The target was a DUF4325 domain-containing protein from Methylacidimicrobium, and the binder was a nanobody.

Target sequence: MTHEFFMKELFGCFLADGDQANAFRFNEVEAKTSLGSLIVFDFEGVTNMTESFSNALFGNLAEDHPFDLIDRVRFKNCSPLIRGFLVSAVSHGIERGKRLARSE

Starting nanobody, numbered sequentially rather than by an antibody scheme: QVQLVESGGGLVQAGGSLRLSCAVSGRTFSLIIVGWFRQAPGKEREFVAGIWLDIRKTYVADSAKGRFTISRDNAKNSVYLQMDSLKPEDTALYYCAANGGDGTLFSISPSDFDYWGQGTQVTVSS

Here is the predicted structure of the unmutated complex.
């Protein structure tokens, strides 16, 4: 029940297209975590990522499903640049999710 | 082949400050995250603070926010925990721990860490 996504194979070495990221998050990532799957994102060979891509996939995942991210999502082979984008996107997503919960 | 050695613990009065050091040696260039944990008698080991060495960002447990700061010295292979406004409830054995960055982005569980020091005792008297 572990599904590994090889990000270079899926999107190339530069992860730039936020619309692709958003569709992938909904159709593949959330579809699998909702069934209890473990997810591994492998960034081997990925050299750069945009804020639009990182927010659309990882920021929104953290905003909408922070517990799935904590419990079921793992990251491998991140360069410092990629880790910086991930940490930023996830941190902001968690904070956005907290603000929405408080506004109920 | 990574060694972590904590120092700087001791006895301090409530309201006081201590600075803990974690000296990191061996094959250290593969290490990405360093964290501090603590264990009080009869309690489980709990996360205190962590730092990503490569992106120079930090994260802290809610119980430590505003009082504790984790940092790294550029010139030394050392990570520090500055502990201010100490309370008797901060009394514990403090451990330094490290991992290579794969896994969760915010490593806060003891099982997320591969390397551990022996610990340094902090005792806060009222």
């Amino acid at each position: 029940m572990t599904h590994e996504f090889f990000m270079k194979e899926l999107f190339g070495c530069f992860l730039a297209d936020g619309d692709q990221a958003n569709a992938f998050r909904f159709n593949e990532v959330e579809a699998k975590t909702s069934l209890g799957s473990l997810i591994v994102f492998d960034f081997e060979g990925v050299t750069n990522m945009t804020e639009s891509f990182s927010n659309a996939l990882f920021g929104n995942l953290a905003e909408d499903h922070p517990f799935d991210l904590i419990d079921r999502v793992r990251f491998k082979n991140c360069s410092p640049l990629i880790r910086g984008f991930l940490v930023s996107a996830v941190s902001h997503g968690i904070e956005r999710g907290k603000r929405l919960a408080r506004s109920e | 082949q990574v060694q972590l050695v904590e120092s700087g613990g001791g006895l301090v009065q409530a309201g006081g400050s201590l600075r803990l050091s974690c000296a990191v040696s061996g094959r250290t260039f593969s290490l990405i995250i360093v964290g501090w944990f603590r264990q009080a008698p009869g309690k489980e080991r709990e996360f205190v603070a962590g730092i990503w060495l490569d992106i120079r960002k930090t994260y802290v447990a809610d119980s430590a926010k505003g009082r504790f700061t984790i940092s790294r010295d550029n010139a030394k292979n050392s990570v520090y925990l500055q502990m201010d406004s100490l309370k008797p409830e901060d009394t514990a054995l403090y451990y330094c721990a490290a991992n290579g960055g794969d896994g969760t982005l915010f490593s806060i569980s003891p099982s997320d860490f591969d390397y551990w020091g022996q610990g340094t005792q902090v005792t806060v008297s009222s």

The site combined a target strand carrying R74, F75 and K76, the loop residue N77, and a helical surface from P80 to V90. Binder I32 in CDR1 and W52, D54 and I55 in CDR2 gathered around target R83, while CDR3 followed the strand and reached hydrophobic side chains on the helix. All structures and outcomes described here were computed, and none was confirmed by experiment.

## Variant 1

With D54→F/G101→R/D102→N, the modelled complex seemed far more loosely bound than that of the parent, the best design so far. No reliable pose emerged. Binder D54 had formed a salt bridge with target R83, and binder D102 had rested against target K76. Removing both acids while adding an arginine probably suited these basic neighbours poorly.

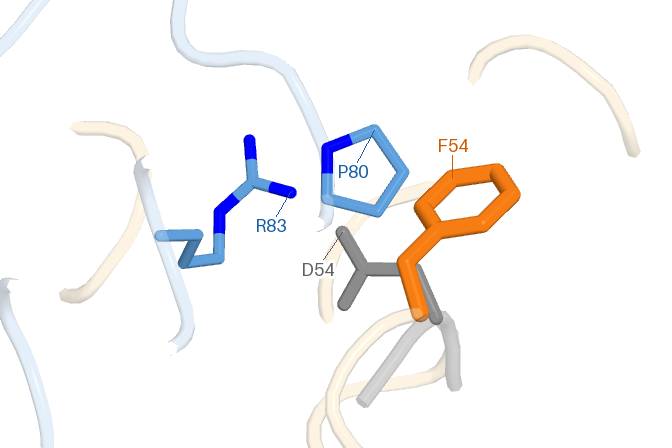
D54→F laid onto the parent's pose near target P80 and R83, with the old side chain gray, the new one orange and target residues blue. Only one of the repeated predictions is pictured each time, with dashes for its possible hydrogen bonds; the discussion ignores those that don't recur across predictions.

## Variant 2

Incorporating I32→D/D102→Q/L105→R was predicted to reduce affinity sharply. The binder could not be placed with confidence. In the parent, L105 of CDR3 had nestled against target F75, L86 and V90. Arginine would be costly to bury there, although the other edits may have contributed.

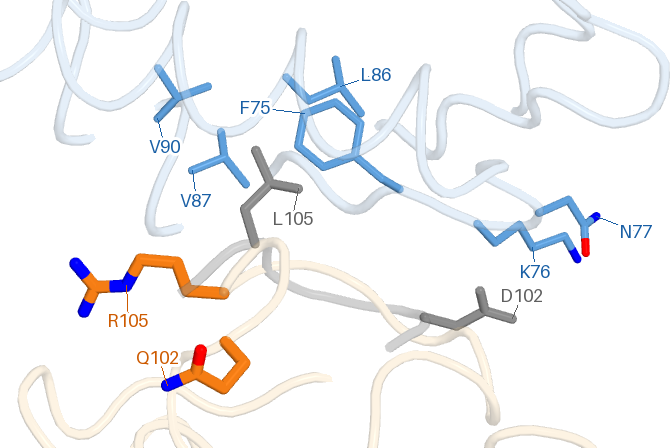
L105→R and D102→Q with target F75, K76, N77, L86, V87 and V90.

## Variant 3

I55→L/T104→N/L105→F gave a design expected to bind far more poorly than the parent. Its pose was uncertain. Binder positions 55 and 105 stayed hydrophobic, so shape may have mattered there, but the replacement of T104, which had touched target R74, could also have been responsible.

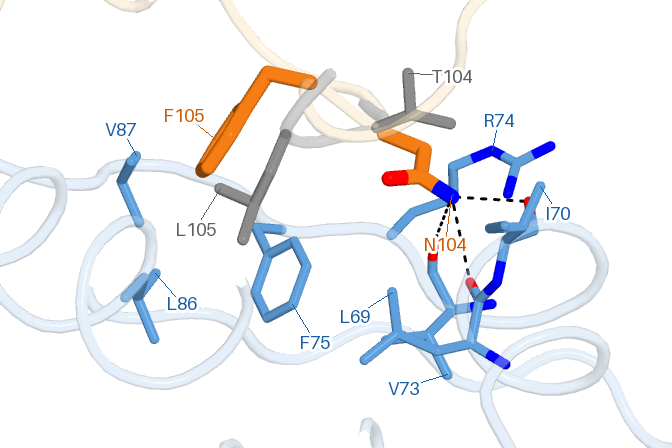
L105→F and T104→N with target residues including R74, F75, L86 and V87.

## Variant 4

With I55→L/G103→S, the modelled complex seemed much looser. Binder S103 kept the backbone hydrogen bond to target F75, but L55 no longer reached target P80, and binder W52 and D54 lost their packing against target R83. New salt bridges from binder D62 and K65 to target K98 and E95 apparently did not compensate.

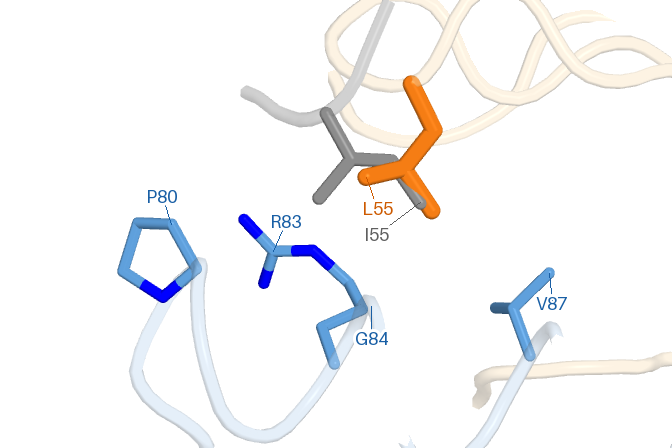
I55→L with target P80, R83, G84 and V87.

## Variant 5

Incorporating I32→M/D54→E/L105→D greatly lowered predicted affinity. No dependable pose remained to inspect. The most obvious liability was a carboxylate at binder position 105, where leucine had met hydrophobic target residues, but the other two edits also altered residues that had touched target R83.

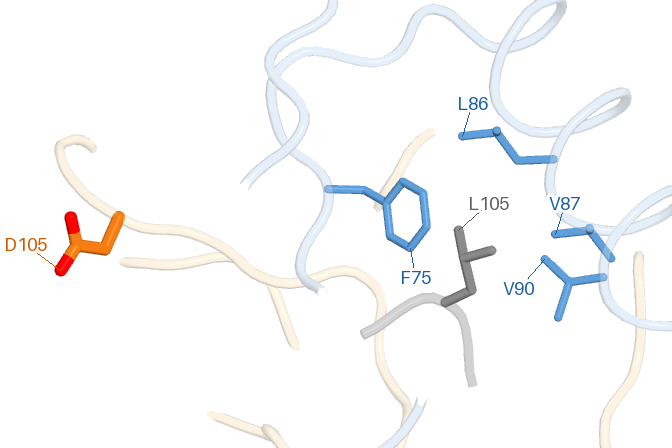
L105→D laid onto the parent's pose near target F75, L86, V87 and V90.

## Variant 6

V34→M/S107→G produced a design predicted to bind better than the parent. Neither binder position, 34 in CDR1 or 107 in CDR3, touched the target consistently before or after, so contacts did not explain the gain. Methionine might have adjusted internal packing, or glycine eased a turn. Both edits were carried forward in the new parent.

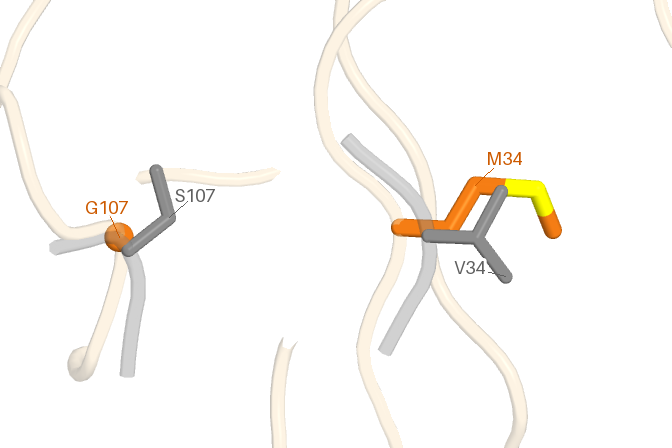
V34→M and S107→G, with no target residue close enough to be drawn.

## Variant 7

With D54→E/K57→Q, the complex was computed to be far more loosely bound. Its arrangement was uncertain. Binder K57 had only grazed target V87, whereas D54 had lain against target P80 and paired with R83. Glutamate preserved the charge, so its extra length may have spoiled the fit, though that edit was not tested alone.

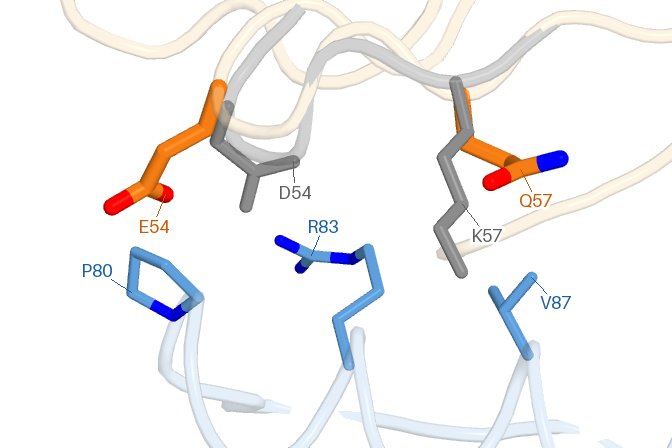
D54→E and K57→Q laid onto the parent's pose near target P80, R83 and V87.

## Variant 8

Incorporating D54→Y/T104→M was expected to weaken binding severely. No trustworthy pose was found. Tyrosine could not replace the charge that had paired with target R83, and methionine removed a β-branched residue that may have suited the stretch of CDR3 beside target R74.

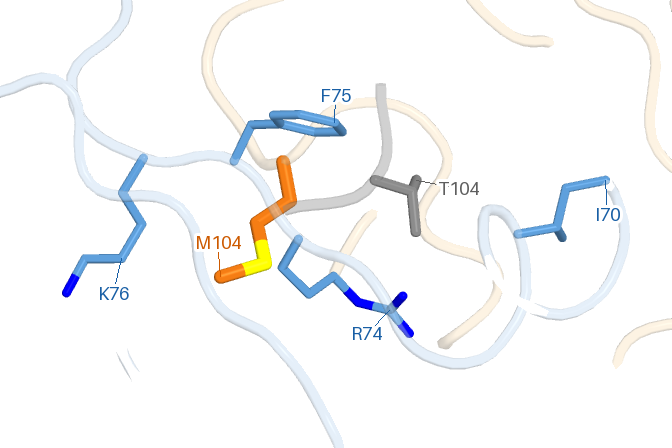
T104→M with target I70, R74, F75 and K76.

## Variant 9

F29→S/N99→R/F113→Y yielded a far better predicted binder than the parent. Binder position 29 in CDR1 and positions 99 and 113 in CDR3 made no lasting target contact in either design. An indirect effect on loop shape was plausible, but the contacts offered no explanation, and no single edit could be credited. All three were retained in the new parent.

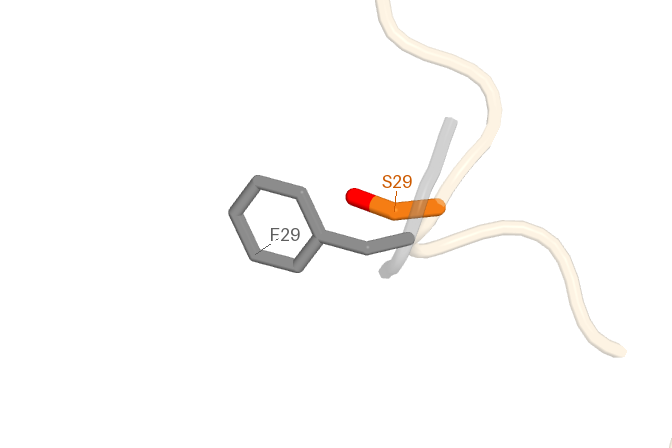
F29→S, with no target residue close enough to be drawn.

## Variant 10

With T104→D/L105→V, the modelled complex seemed much less tightly bound. The parent's L105 had spanned target F75, L86, V87 and V90, but the shorter valine merely brushed target R83. Binder residue 104 moved from target R74 to F75, and binder D54 lost touch with target P80. Losing the hydrophobic anchor probably accounted for much of the decline.

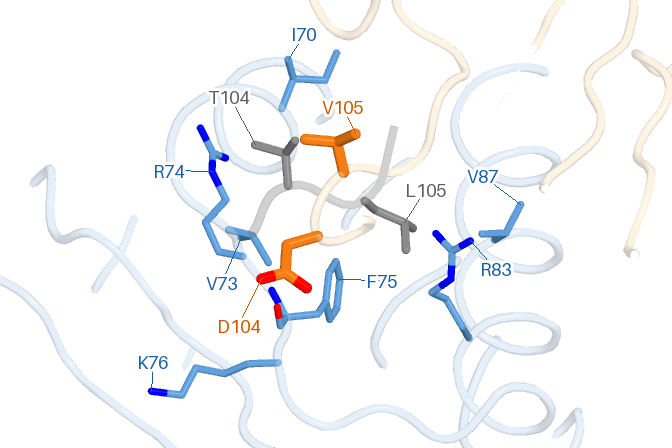
L105→V and T104→D with target residues including R74, F75, R83 and V87.

## Variant 11

Incorporating D102→T/G103→D/F106→Y cut predicted affinity steeply. The binder's placement was unreliable. In the parent, D102 had hydrogen-bonded to the backbone of target N77, G103 had done so with target F75, and F106 had leaned on target V90. A charged side chain at 103 may have obstructed this close approach, among other possible costs.

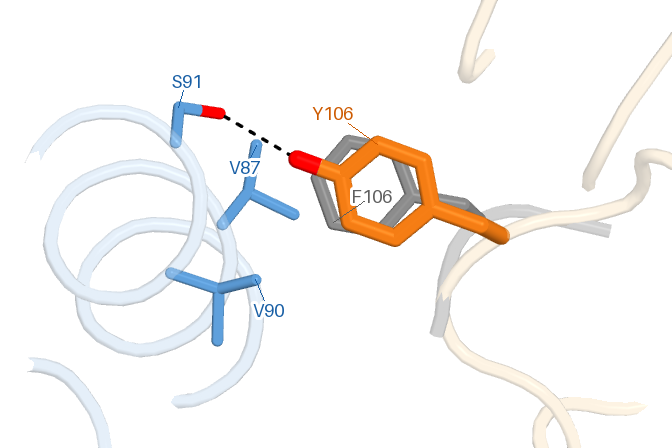
F106→Y with target V87, V90 and S91.

## Variant 12

G103→N/L105→K/F106→I gave a design expected to bind far worse than the parent. The pose shifted, and binder residue 103 exchanged its hydrogen bond to target F75 for one to R83. Binder I106 took over the hydrophobic patch, while K105 lay beside target R74, where the two positive charges probably repelled each other.

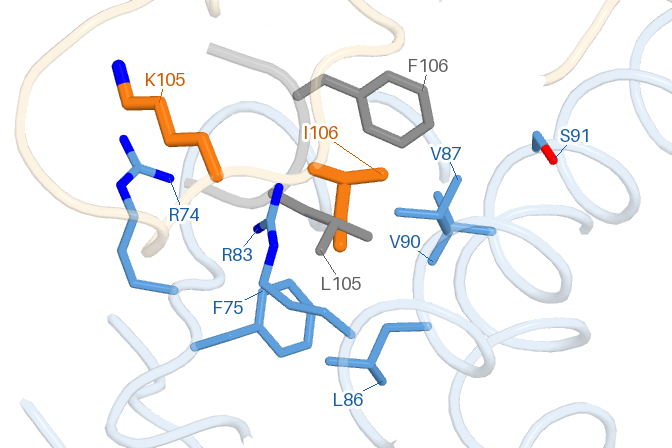
L105→K and F106→I with target residues including R74, F75, R83, L86, V87 and V90.

## Variant 13

With G103→D/F106→L, the predicted complex seemed far looser. The binder again shifted, and its L106 occupied the patch formed by target F75, L86, V87 and V90. Binder residue 103 lost its backbone hydrogen bond, and I32 and D54 stopped packing against target R83. Filling the patch was apparently insufficient when these other contacts gave way.

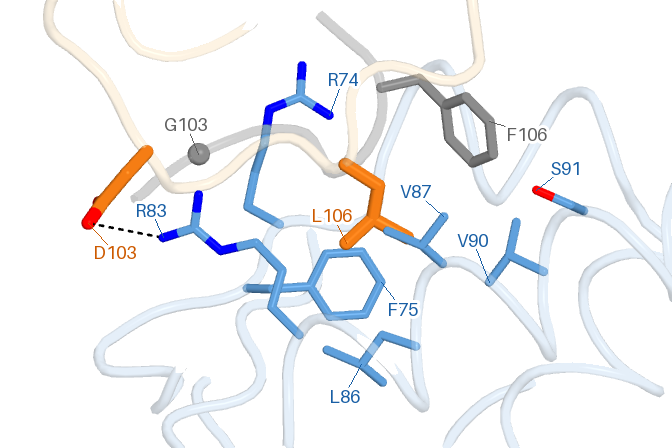
F106→L and G103→D with target residues including F75, R83, L86, V87 and V90.

## Variant 14

Incorporating G103→A/F106→I was predicted to reduce affinity greatly. In an altered pose, the backbone of binder A103 bonded to target R83 instead of F75. Binder I106 made no consistent contact, and L105 left target L86 and V87. Even a methyl group at 103 may have been too much, although the edit at 106 could have shared the blame.

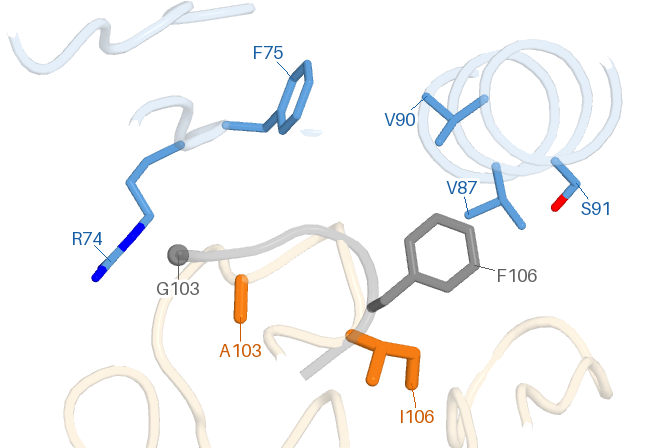
G103→A and F106→I with target R74, F75, V87, V90 and S91.

## Variant 15

I55→V/T104→S/Y113→F made a much poorer predicted binder than the parent. The smaller binder V55 kept target G84 and V87 but lost P80 and R83. Binder S104 still touched target R74, while L105 lost target V87 and V90. Reduced packing was a plausible cause, but could not be separated from the reversal of the earlier edit at 113.

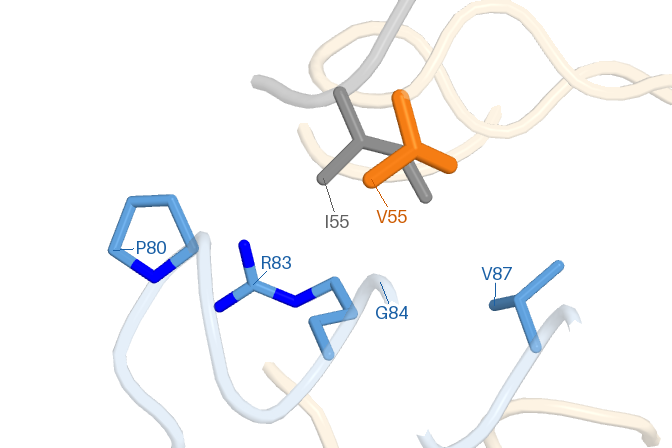
I55→V with target P80, R83, G84 and V87.

## Variant 16

With D54→Y/G101→Q, the computed complex seemed far more weakly held. No convincing pose resulted. The binder again lacked the acid that had paired with target R83, and glutamine may have crowded a spot where glycine had only skimmed target F75 and R83.

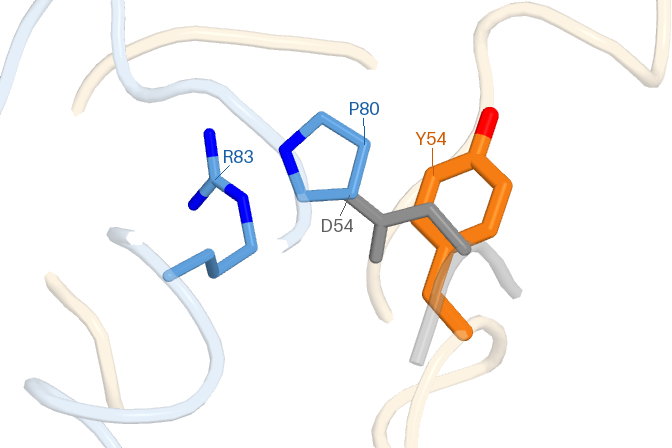
D54→Y with target P80 and R83.

## Variant 17

Incorporating I55→A/G103→V was expected to lower affinity drastically. The binding geometry was left uncertain. Alanine was probably too small to cover the target helix from P80 to V87 as isoleucine had, and valine may have hindered backbone pairing with target F75.

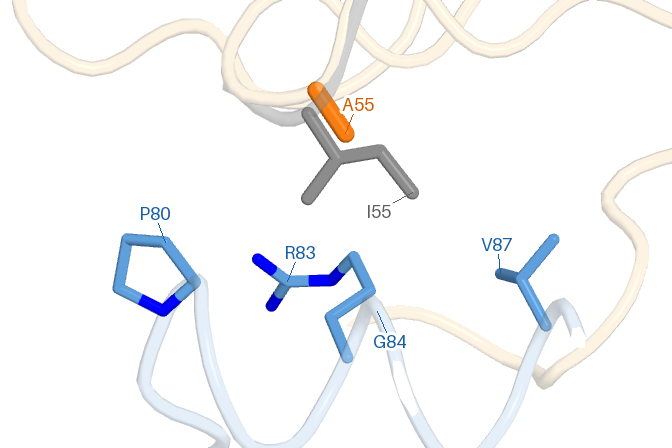
I55→A laid onto the parent's pose near target P80, R83, G84 and V87.

## The design and its interface

The best design overall was variant 9, which carried F29→S/V34→M/N99→R/S107→G/F113→Y and was predicted, with a confidently modelled interface, to bind far better than the starting nanobody.

Final sequence: QVQLVESGGGLVQAGGSLRLSCAVSGRTSSLIIMGWFRQAPGKEREFVAGIWLDIRKTYVADSAKGRFTISRDNAKNSVYLQMDSLKPEDTALYYCAARGGDGTLFGISPSDYDYWGQGTQVTVSS

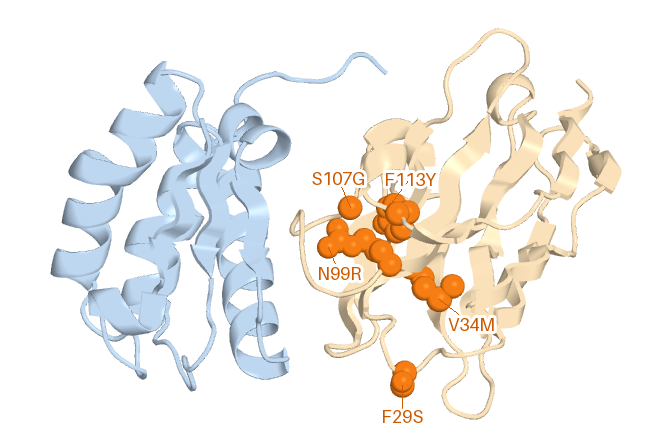
The whole final complex, with the target pale blue, the binder pale orange and side chains that differ from the start as orange spheres.

The predictions favored preserving the contacting residues, and both gains came from loop positions without steady target contact. Because every variant combined edits, the preferences of individual positions remained inferences.

Around target R83, the favored binder had a short acid, D54, for the salt bridge, with I32 alongside and the hydrophobic W52 and I55 covering the helix. Along the target strand, it had D102 bonding to the backbone of target N77, glycine at 103 pairing with target F75, and T104 against target R74. The hydrophobic patch of target F75, L86, V87 and V90 was best served by leucine at binder position 105, supported by F106 on target V90 and I108 on target I70.

The predictions argued against removing or lengthening the acid at binder position 54, shrinking or reshaping I55, adding a side chain at 103, and making 105 charged, smaller or bulkier.